Designing a minibinder against a Bacteroidota DNA-binding protein

The target is a DNA-binding protein from Bacteroidota, or possibly one domain of it.

Target sequence: MSNVLIDSDIILDYFLDRKPFSDDSSKVLALCEIGKLKGFVTGIAIANIYYLLRKEHSPKSILQGIKDLLNFLDVIIVNKEVILQSIDSEFSDFEDALQNFSAENHGSINVIVTRNTKDYKKSKLSVLTPTMFLKTL

Starting binder sequence: SEEEYQRLAGDPKIRAIFAEADAVVEEARREGLSNSDVLFRLQIKMQMLRGLGRIEPEYADVALEAVLRSL

Backbone model:
Amino acid sequence: MSNVLIDSDIILDYFLDRKPFSDDSSKVLALCEIGKLKGFVTGIAIANIYYLLRKEHSPKSILQGIKDLLNFLDVIIVNKEVILQSIDSEFSDFEDALQNFSAENHGSINVIVTRNTKDYKKSKLSVLTPTMFLKTL
Amino acid sequence: SEEEYQRLAGDPKIRAIFAEADAVVEEARREGLSNSDVLFRLQIKMQMLRGLGRIEPEYADVALEAVLRSL
């Protein structure tokens, strides 16, 4: 069973049905829901997802959607070590650094699933789009 | 359309999917959600069913359109 970090764009594609990406994003999340994958998300990603969805949706509906996701996704702790690694890193985007080092330091995560694989070129982990990840299964 | 909905509802598998959609809508209405929030919850349900391979994308769209017309 693969242990995967789910980047926030994948979850947004799912919540917002953002085509053409939402089909494969939904397949990845469905595999997590049935226990074929072990999916992880950071608390920082959850906060960003909430605020992006607030442009179009009520707090009640967004928080319920997030709660339902957490029935099958686990949350990675973003601690001081991760933050300091991210500050000192060569990642061009600080949030991407936080995602990456949370996943690397977890110790059991093998893959980052994201649409923005170029932003993760410095990662020690495998970094795949949903489409490419689904082909490895 | 209502005609497209009735044609697809003749299939027992499709009827089951439409029943799941109706259940989501009924629960969301009991919670007092706005029509926009009801549609958002239904959309998320349809996305998971697509991801599980339980429904084709075009049938998900028909279910969403039917709910839209009932609102």
């Amino acid at each position: 069973m693969s242990n995967v970090l789910i980047d926030s764009d994948i979850i947004l594609d799912y919540f917002l049905d953002r085509k053409p990406f939402s089909d494969d994003s939904s397949k990845v999340l469905a595999l997590c829901e049935i226990g074929k994958l072990k999916g992880f998300v950071t608390g920082i990603a959850i906060a960003n997802i909430y605020y992006l969805l607030r442009k179009e949706h009520s707090p009640k509906s967004i928080l319920q959607g997030i709660k339902d996701l957490l029935n099958f996704l686990d949350v990675i702790i973003v601690n001081k070590e991760v933050i300091l690694q991210s500050i000192d890193s060569e990642f061009s985007d600080f949030e991407d650094a936080l995602q990456n080092f949370s996943a690397e330091n977890h110790g059991s995560i093998n893959v980052i699933v994201t649409r923005n694989t170029k932003d993760y070129k410095k990662s020690k982990l495998s970094v795949l789009t949903p489409t490419m990840f689904l082909k490895t299964l | 359309s209502e005609e497209e909905y009735q044609r697809l509802a003749g299939d027992p598998k499709i009827r089951a999917i439409f029943a799941e959609a109706d259940a989501v809508v009924e629960e969301a209405r009991r919670e007092g959600l706005s029509n926009s929030d009801v549609l958002f919850r239904l959309q998320i349900k349809m996305q998971m069913l697509r991801g599980l391979g339980r429904i084709e994308p075009e049938y998900a769209d028909v279910a969403l359109e039917a709910v839209l017309r009932s609102l």

All structures and binding effects here, however plausible, are computed predictions rather than measurements.

What is Q47N+G51W likely to do to binding? Likely diminish it greatly. In the starting design, our first baseline, the binder's Gln47 on helix 3 hydrogen-bonds to the target's Asp17, Ser26 and Tyr14 backbone, while Gly51 grazes the target's Ser26, Lys27 and Ala30. The variant has no reliable binding pose. Tryptophan may be too bulky for so close an approach, though the shorter asparagine could also contribute.

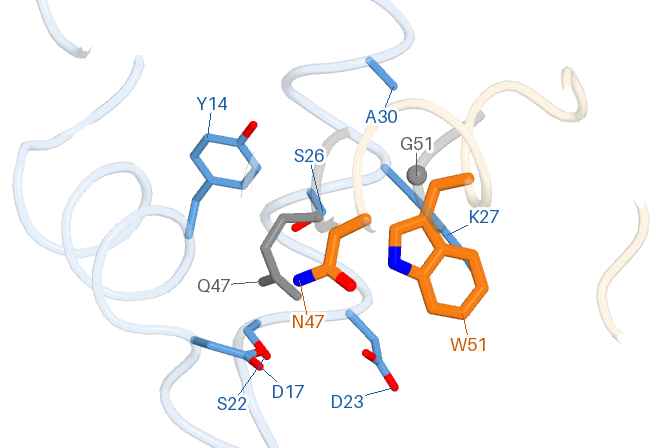
Q47N+G51W near the target's Tyr14, Asp17, Ser26, Lys27 and Ala30, with old side chains gray, new ones orange and target residues blue. These views use one predicted model apiece and draw its polar contacts as dashes; the text counts only contacts that most of the models share.

Relative to the baseline, is D37T+R41S predicted to bind more tightly or more loosely? Much more loosely. The binder's Asp37 hydrogen-bonds to the target's Ser58 and Ser61, whereas Arg41 only brushes the target's Gln64. The variant cannot be placed with confidence. Losing a carboxylate well suited to accepting bonds from serine hydroxyls is a plausible cause, but the mutations are not separated.

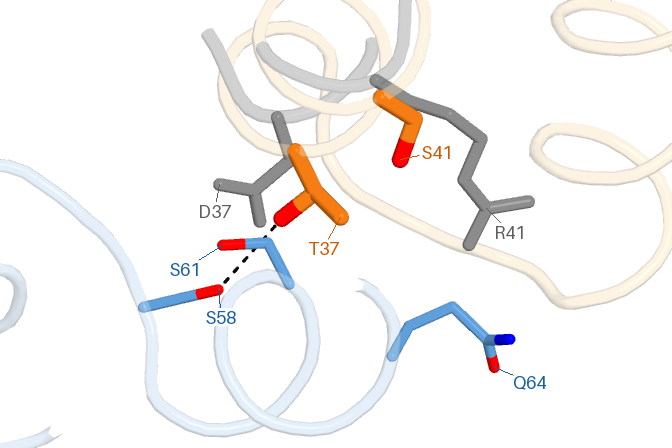
D37T+R41S with the target's Ser58, Ser61 and Gln64.

Is E31Q+Q43M+L52F expected to be worse at binding than the baseline? Yes, far worse. The binder's Glu31 makes a backbone hydrogen bond with the target's Lys60, Gln43 bonds to the backbone of the target's Phe15, and Leu52 rests on the target's Ala30. This step removes a charge, gives up an amide and enlarges a hydrophobic side chain, and with no dependable pose we cannot tell which matters.

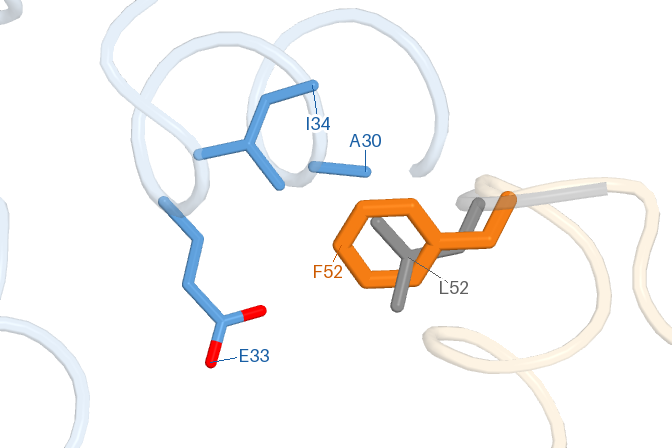
L52F beside the target's Ala30, Glu33 and Ile34.

How is D37L+F40V+M48Y likely to affect binding? It likely weakens it severely. The binder's Phe40 lies against the target's Phe15, His57 and Ser61, and Met48 against Tyr14, Ala30, Glu33 and Phe72. No trustworthy complex emerges. Each mutation is a suspect: leucine cannot make Asp37's side-chain hydrogen bonds, valine covers less surface than phenylalanine, and tyrosine is bulkier and stiffer than methionine.

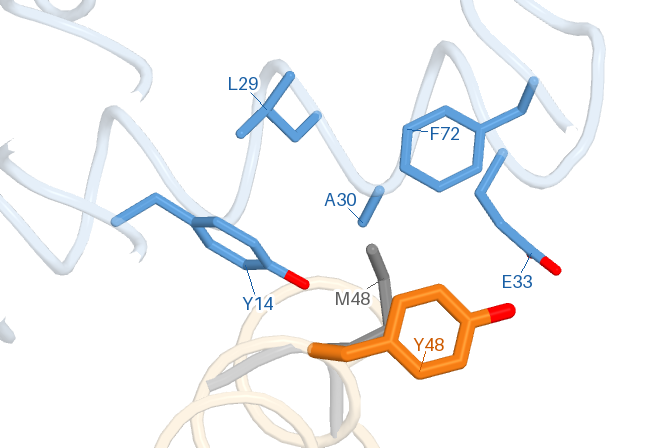
M48Y, laid onto the baseline's pose, with the target's Tyr14, Leu29, Ala30, Glu33 and Phe72.

Is S36A+Q43K+R50K a tighter or a looser binder than the baseline in the model? Tighter. The binder's Lys50 keeps Arg50's salt bridges to the target's Asp17 and Asp23, still near the like charge of Lys19. Lys43 gives up Gln43's hydrogen bond and only skims the target's Phe15, Leu16 and Asp17, while Ala36, like the serine before it, makes only glancing contact near the target's Glu56.

The new bonds appear elsewhere. The binder's Glu31 forms a salt bridge with the target's Lys60, and Asp37 adds hydrogen bonds to the target's His57 and Ser58 backbone. This suggests a better seating of the whole binder, though no single mutation can take the credit. All three carry forward into the new baseline.

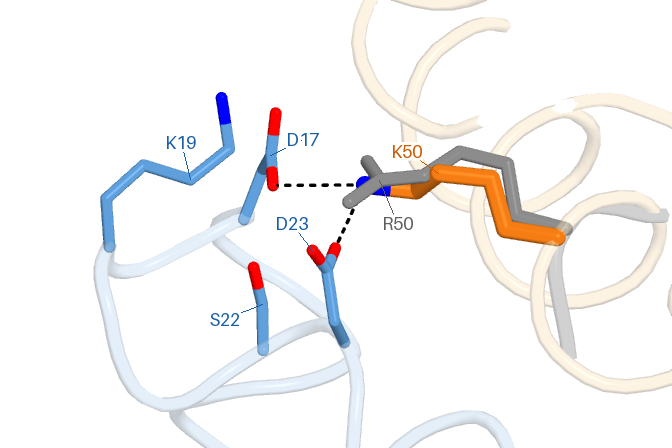
R50K with the target's Asp17, Lys19, Ser22 and Asp23.

Should we expect D37N+K50Q to bind worse than this baseline? Yes, much worse. Both mutations replace a charge with a neutral amide, and the predicted pose becomes unreliable. The binder's Gln50 cannot form salt bridges with the target's Asp17 and Asp23, and Asn37 is a weaker acceptor than aspartate for the target's His57, Ser58 and Ser61. Charge probably matters at one or both sites.

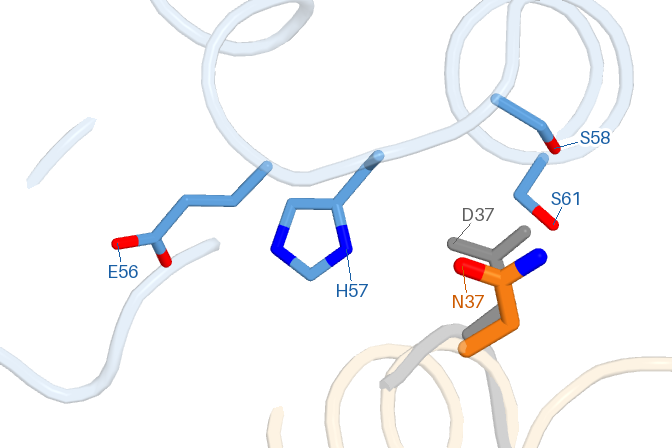
D37N, laid onto the baseline's pose, with the target's Glu56, His57, Ser58 and Ser61.

What is the likely effect of K13R+D37E+M48V on binding? A large loss. The binder's Lys13, on helix 2, has no lasting contact with the target, so the other mutations are the likelier causes of the uncertain pose. Glu37 keeps the charge but may overshoot the target's Ser58 and Ser61, and Val48 may fall short of the target's Tyr14 and Phe72.

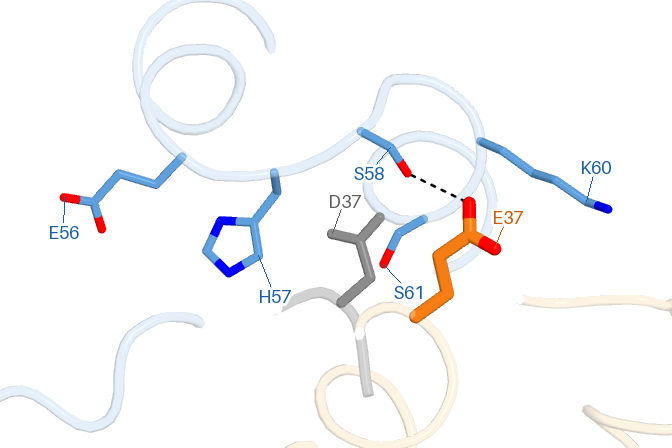
D37E with the target's Glu56, His57, Ser58, Lys60 and Ser61.

Compared with the baseline, is D37Q+L52W+P57H predicted to be tighter or looser? Far looser. Gln37 changes both the length and the charge of the binder's aspartate. Trp52 puts a large ring where leucine meets the target's Ala30, and the proline that is lost, on binder helix 4, rests against the target's Asp23. The variant settles into no convincing pose, and blame cannot be assigned.

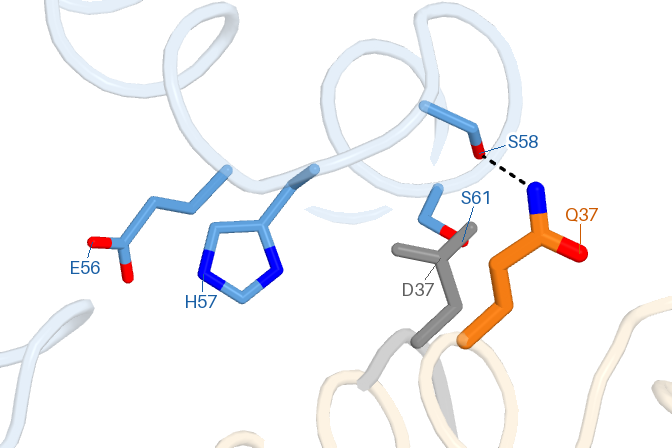
D37Q with the target's Glu56, His57, Ser58 and Ser61.

Is A60H predicted to be worse at binding than the baseline? Yes, it is worse. The binder's Ala60, on helix 4, makes no steady contact, and histidine just reaches the target's Asp17. Farther away, the binder's Arg41 and Lys50 gain some packing, but Glu31 loses its salt bridge to the target's Lys60 and Asp37 its hydrogen bond to the target's Ser61. The larger residue may shift the binder enough to loosen the far end of the interface.

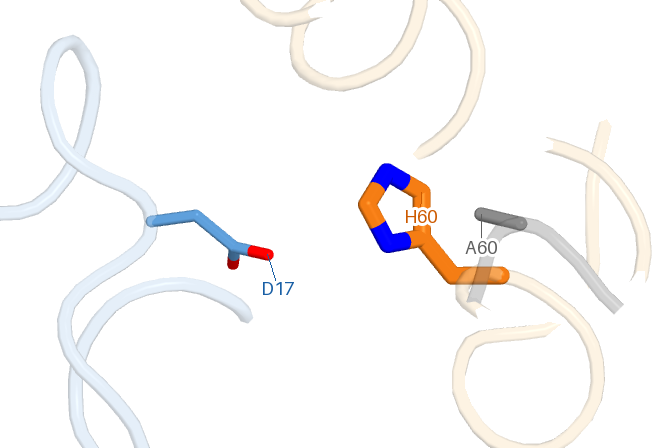
A60H near the target's Asp17.

What would G51Q+D61G likely do to binding? Likely reduce it sharply. The binder's Gln51 gains hydrogen bonds to the target's Asp23 and Ser26 and leans on Lys27. However, Gly61 gives up Asp61's salt bridge to the target's Lys19, the binder's Gln47 and Lys50 both lose their bonds to the target's Asp17, and Met48 moves from the target's Glu33 toward Leu29. A side chain at 51 may wedge the helix out of place, though the loss of Asp61 could matter too. New hydrogen bonds need not add up to a better design.

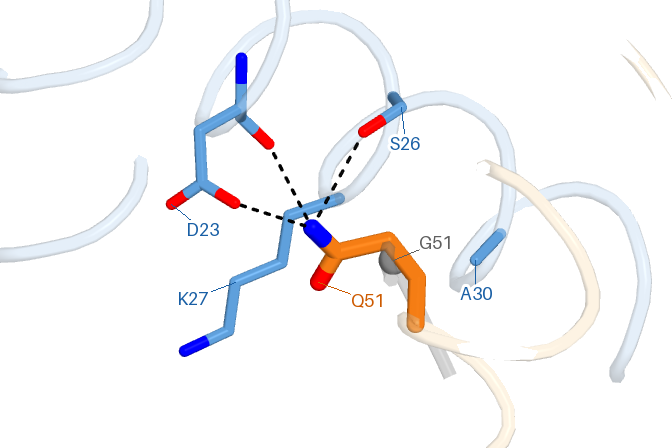
G51Q with the target's Asp23, Ser26, Lys27 and Ala30.

Does the model make D37E+M48V a tighter or a looser binder than the baseline? A much looser one. This pair appeared earlier with K13R, and it again yields no credible pose, so the arginine is not needed for the loss. The binder's longer acid beside the target's Ser58, its shorter side chain beside the target's Phe72, or both could be responsible.

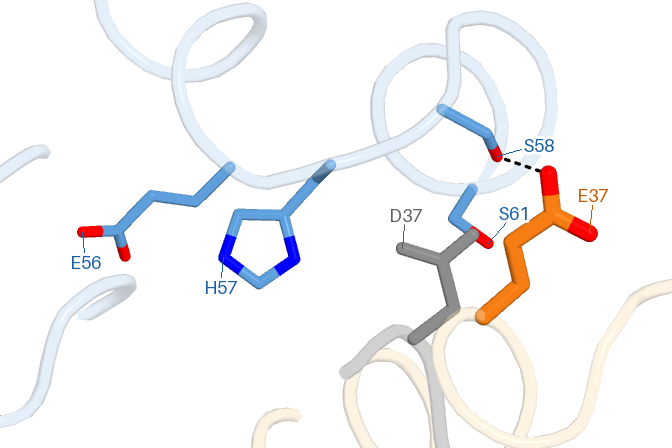
D37E with the target's Glu56, His57, Ser58 and Ser61.

Is F40Y+K43A expected to bind less well than the baseline? Yes, less well. The binder's Phe40 packs against the target's Phe15, Leu53, His57 and Ser61, but Tyr40 keeps only the last two. Ala43 loses lysine's light touch on the target, and the bonds that Glu31 and Asp37 gained earlier disappear. Tyrosine's hydroxyl may suit the hydrophobic part of this site poorly, although its effect is not isolated from K43A.

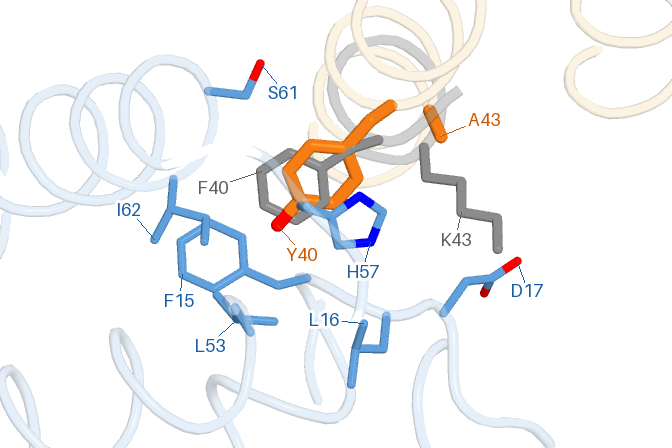
F40Y+K43A with the target's Phe15, Leu16, Asp17, Leu53, His57 and Ser61.

How is binding likely to respond to E31Q+F40W+Q47E? It likely falls steeply. The binder's Gln31 cannot keep the salt bridge to the target's Lys60, Trp40 may crowd the space by the target's Phe15 and Leu53, and Glu47 brings a negative charge toward the target's Asp17. The pose is too uncertain to distinguish these explanations.

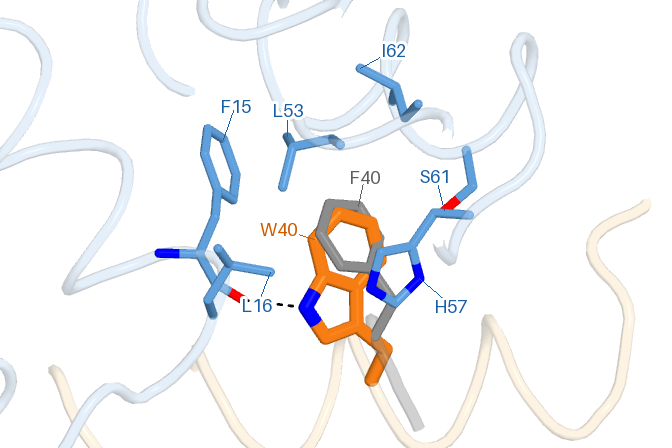
F40W with the target's Phe15, Leu16, Leu53, His57, Ser61 and Ile62.

Next to the baseline, is L52M a tighter or a looser predicted binder? Looser. The binder's Leu52 sits on the target's Ala30, whereas methionine lies against Glu33 instead. Trading a snug hydrophobic contact for a flexible chain beside a charged residue probably explains the loss. The earlier variants with aromatic rings here also fit a preference for leucine, though they carry other mutations.

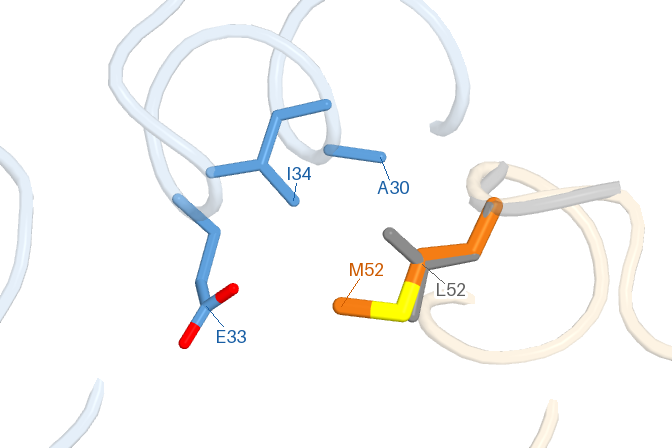
L52M with the target's Ala30, Glu33 and Ile34.

Is G51N a worse binder than the baseline in the prediction? Yes, by a wide margin. This lone mutation is enough to leave the binder without a reliable pose. Glycine likely lets helix 3 lie close to the target's Ser26, Lys27 and Ala30, leaving little room for even a modest side chain. That reading also fits the tryptophan and glutamine variants.

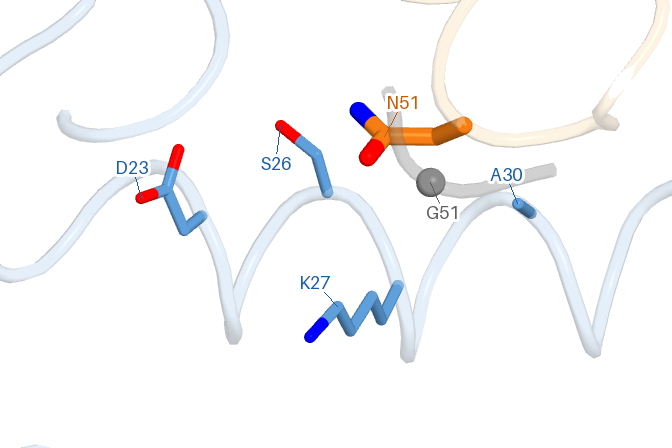
G51N with the target's Asp23, Ser26, Lys27 and Ala30.

What is L64I likely to do to binding? Likely enhance it. Leucine and isoleucine at this helix 4 position both only graze the target's Asp17, but the binder's Lys43 now packs against that aspartate. The different branching may adjust how the binder's helices sit together, though the contacts explain little of the gain. L64I joins the baseline.

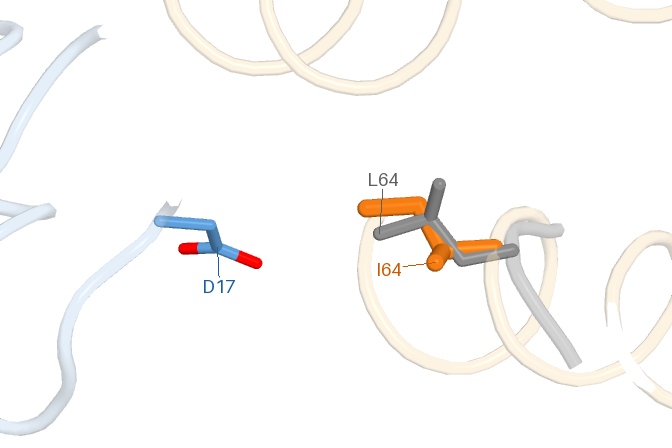
L64I near the target's Asp17.

Relative to the updated baseline, should I14M+Q47G bind more tightly or more loosely? More tightly, the model predicts. The binder's residue 14 stays clear of the target before and after. Gly47 gives up glutamine's hydrogen bonds to the target's Asp17 and Ser26 and only brushes Tyr14 and Ser26. In exchange, the binder's Ile44 gains a backbone hydrogen bond with the target's Tyr14, and Lys50 packs against Asp23 and Ser26.

Removing the side chain may let helix 3 settle closer, which the asparagine and glutamate tried earlier would not allow. Met14 could also help from within the binder, so the credit belongs to the pair, and both carry forward.

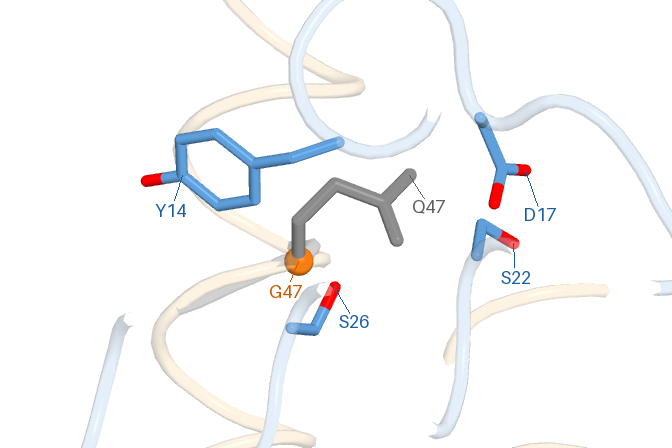
Q47G with the target's Tyr14, Asp17, Ser22 and Ser26.

Is K45V predicted to be worse at binding than the new baseline? No, it is about equivalent. Although the binder's position 45 is on helix 3, neither lysine nor valine makes steady contact with the target, which probably explains why losing the charge matters so little. The baseline keeps Lys45.

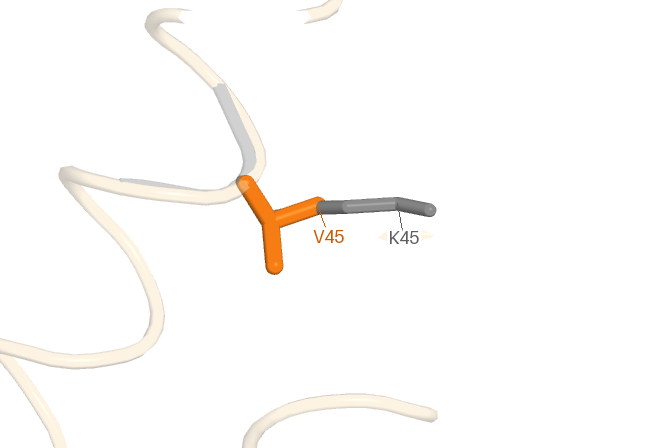
K45V, with no target residue close enough to be drawn.

What change in binding is N35D likely to bring? Likely little or none. Neither asparagine nor aspartate at this position on binder helix 3 holds a contact with the target, so the added charge appears to have no partner to attract or repel. The baseline keeps Asn35.

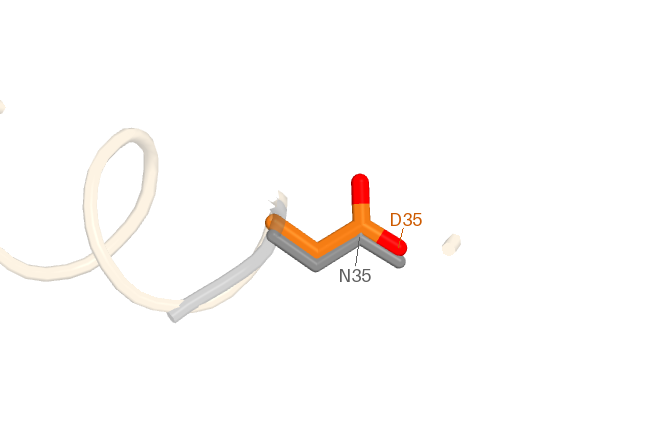
N35D, with no target residue close enough to be drawn.

The best design overall carries I14M+S36A+Q43K+Q47G+R50K+L64I. It has a confidently modelled interface and is predicted to bind far better than the start.

Final binder sequence: SEEEYQRLAGDPKMRAIFAEADAVVEEARREGLSNADVLFRLKIKMGMLKGLGRIEPEYADVAIEAVLRSL

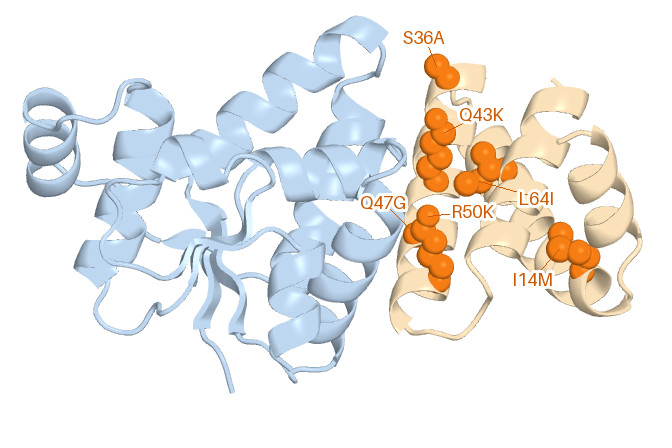
The whole final complex, with the target pale blue, the binder pale orange and side chains that differ from the start as orange spheres.

For this target, the predictions favor a closely seated helix 3 with a hydrophobic middle. The binder's Phe40 covers the target's Phe15, Leu16, Leu53 and His57, Ile44 meets Tyr14 and Phe15, flexible Met48 reaches Tyr14, Ala30 and Phe72, and Leu52 rests on Ala30. Glycine is favored at binder position 51 and, alongside Met14, at 47.

Matched polar groups flank that core. At one end, the favored binder has a short acid, Asp37, for the target's His57, Ser58 and Ser61, and Glu31 for the target's Lys60. At the other, it has a positive residue at 50 for the target's Asp17 and Asp23, with Lys43 against Asp17 and the binder's Asp61 paired with the target's Lys19. Binder positions 35 and 45 tolerate the changes tried.

The predictions argue most directly against a side chain at binder position 51, methionine at 52 and histidine at 60. They also discourage replacing Asp37, Phe40 or Met48, or neutralizing Glu31, Lys50 or Asp61, although that evidence comes only from combined mutations.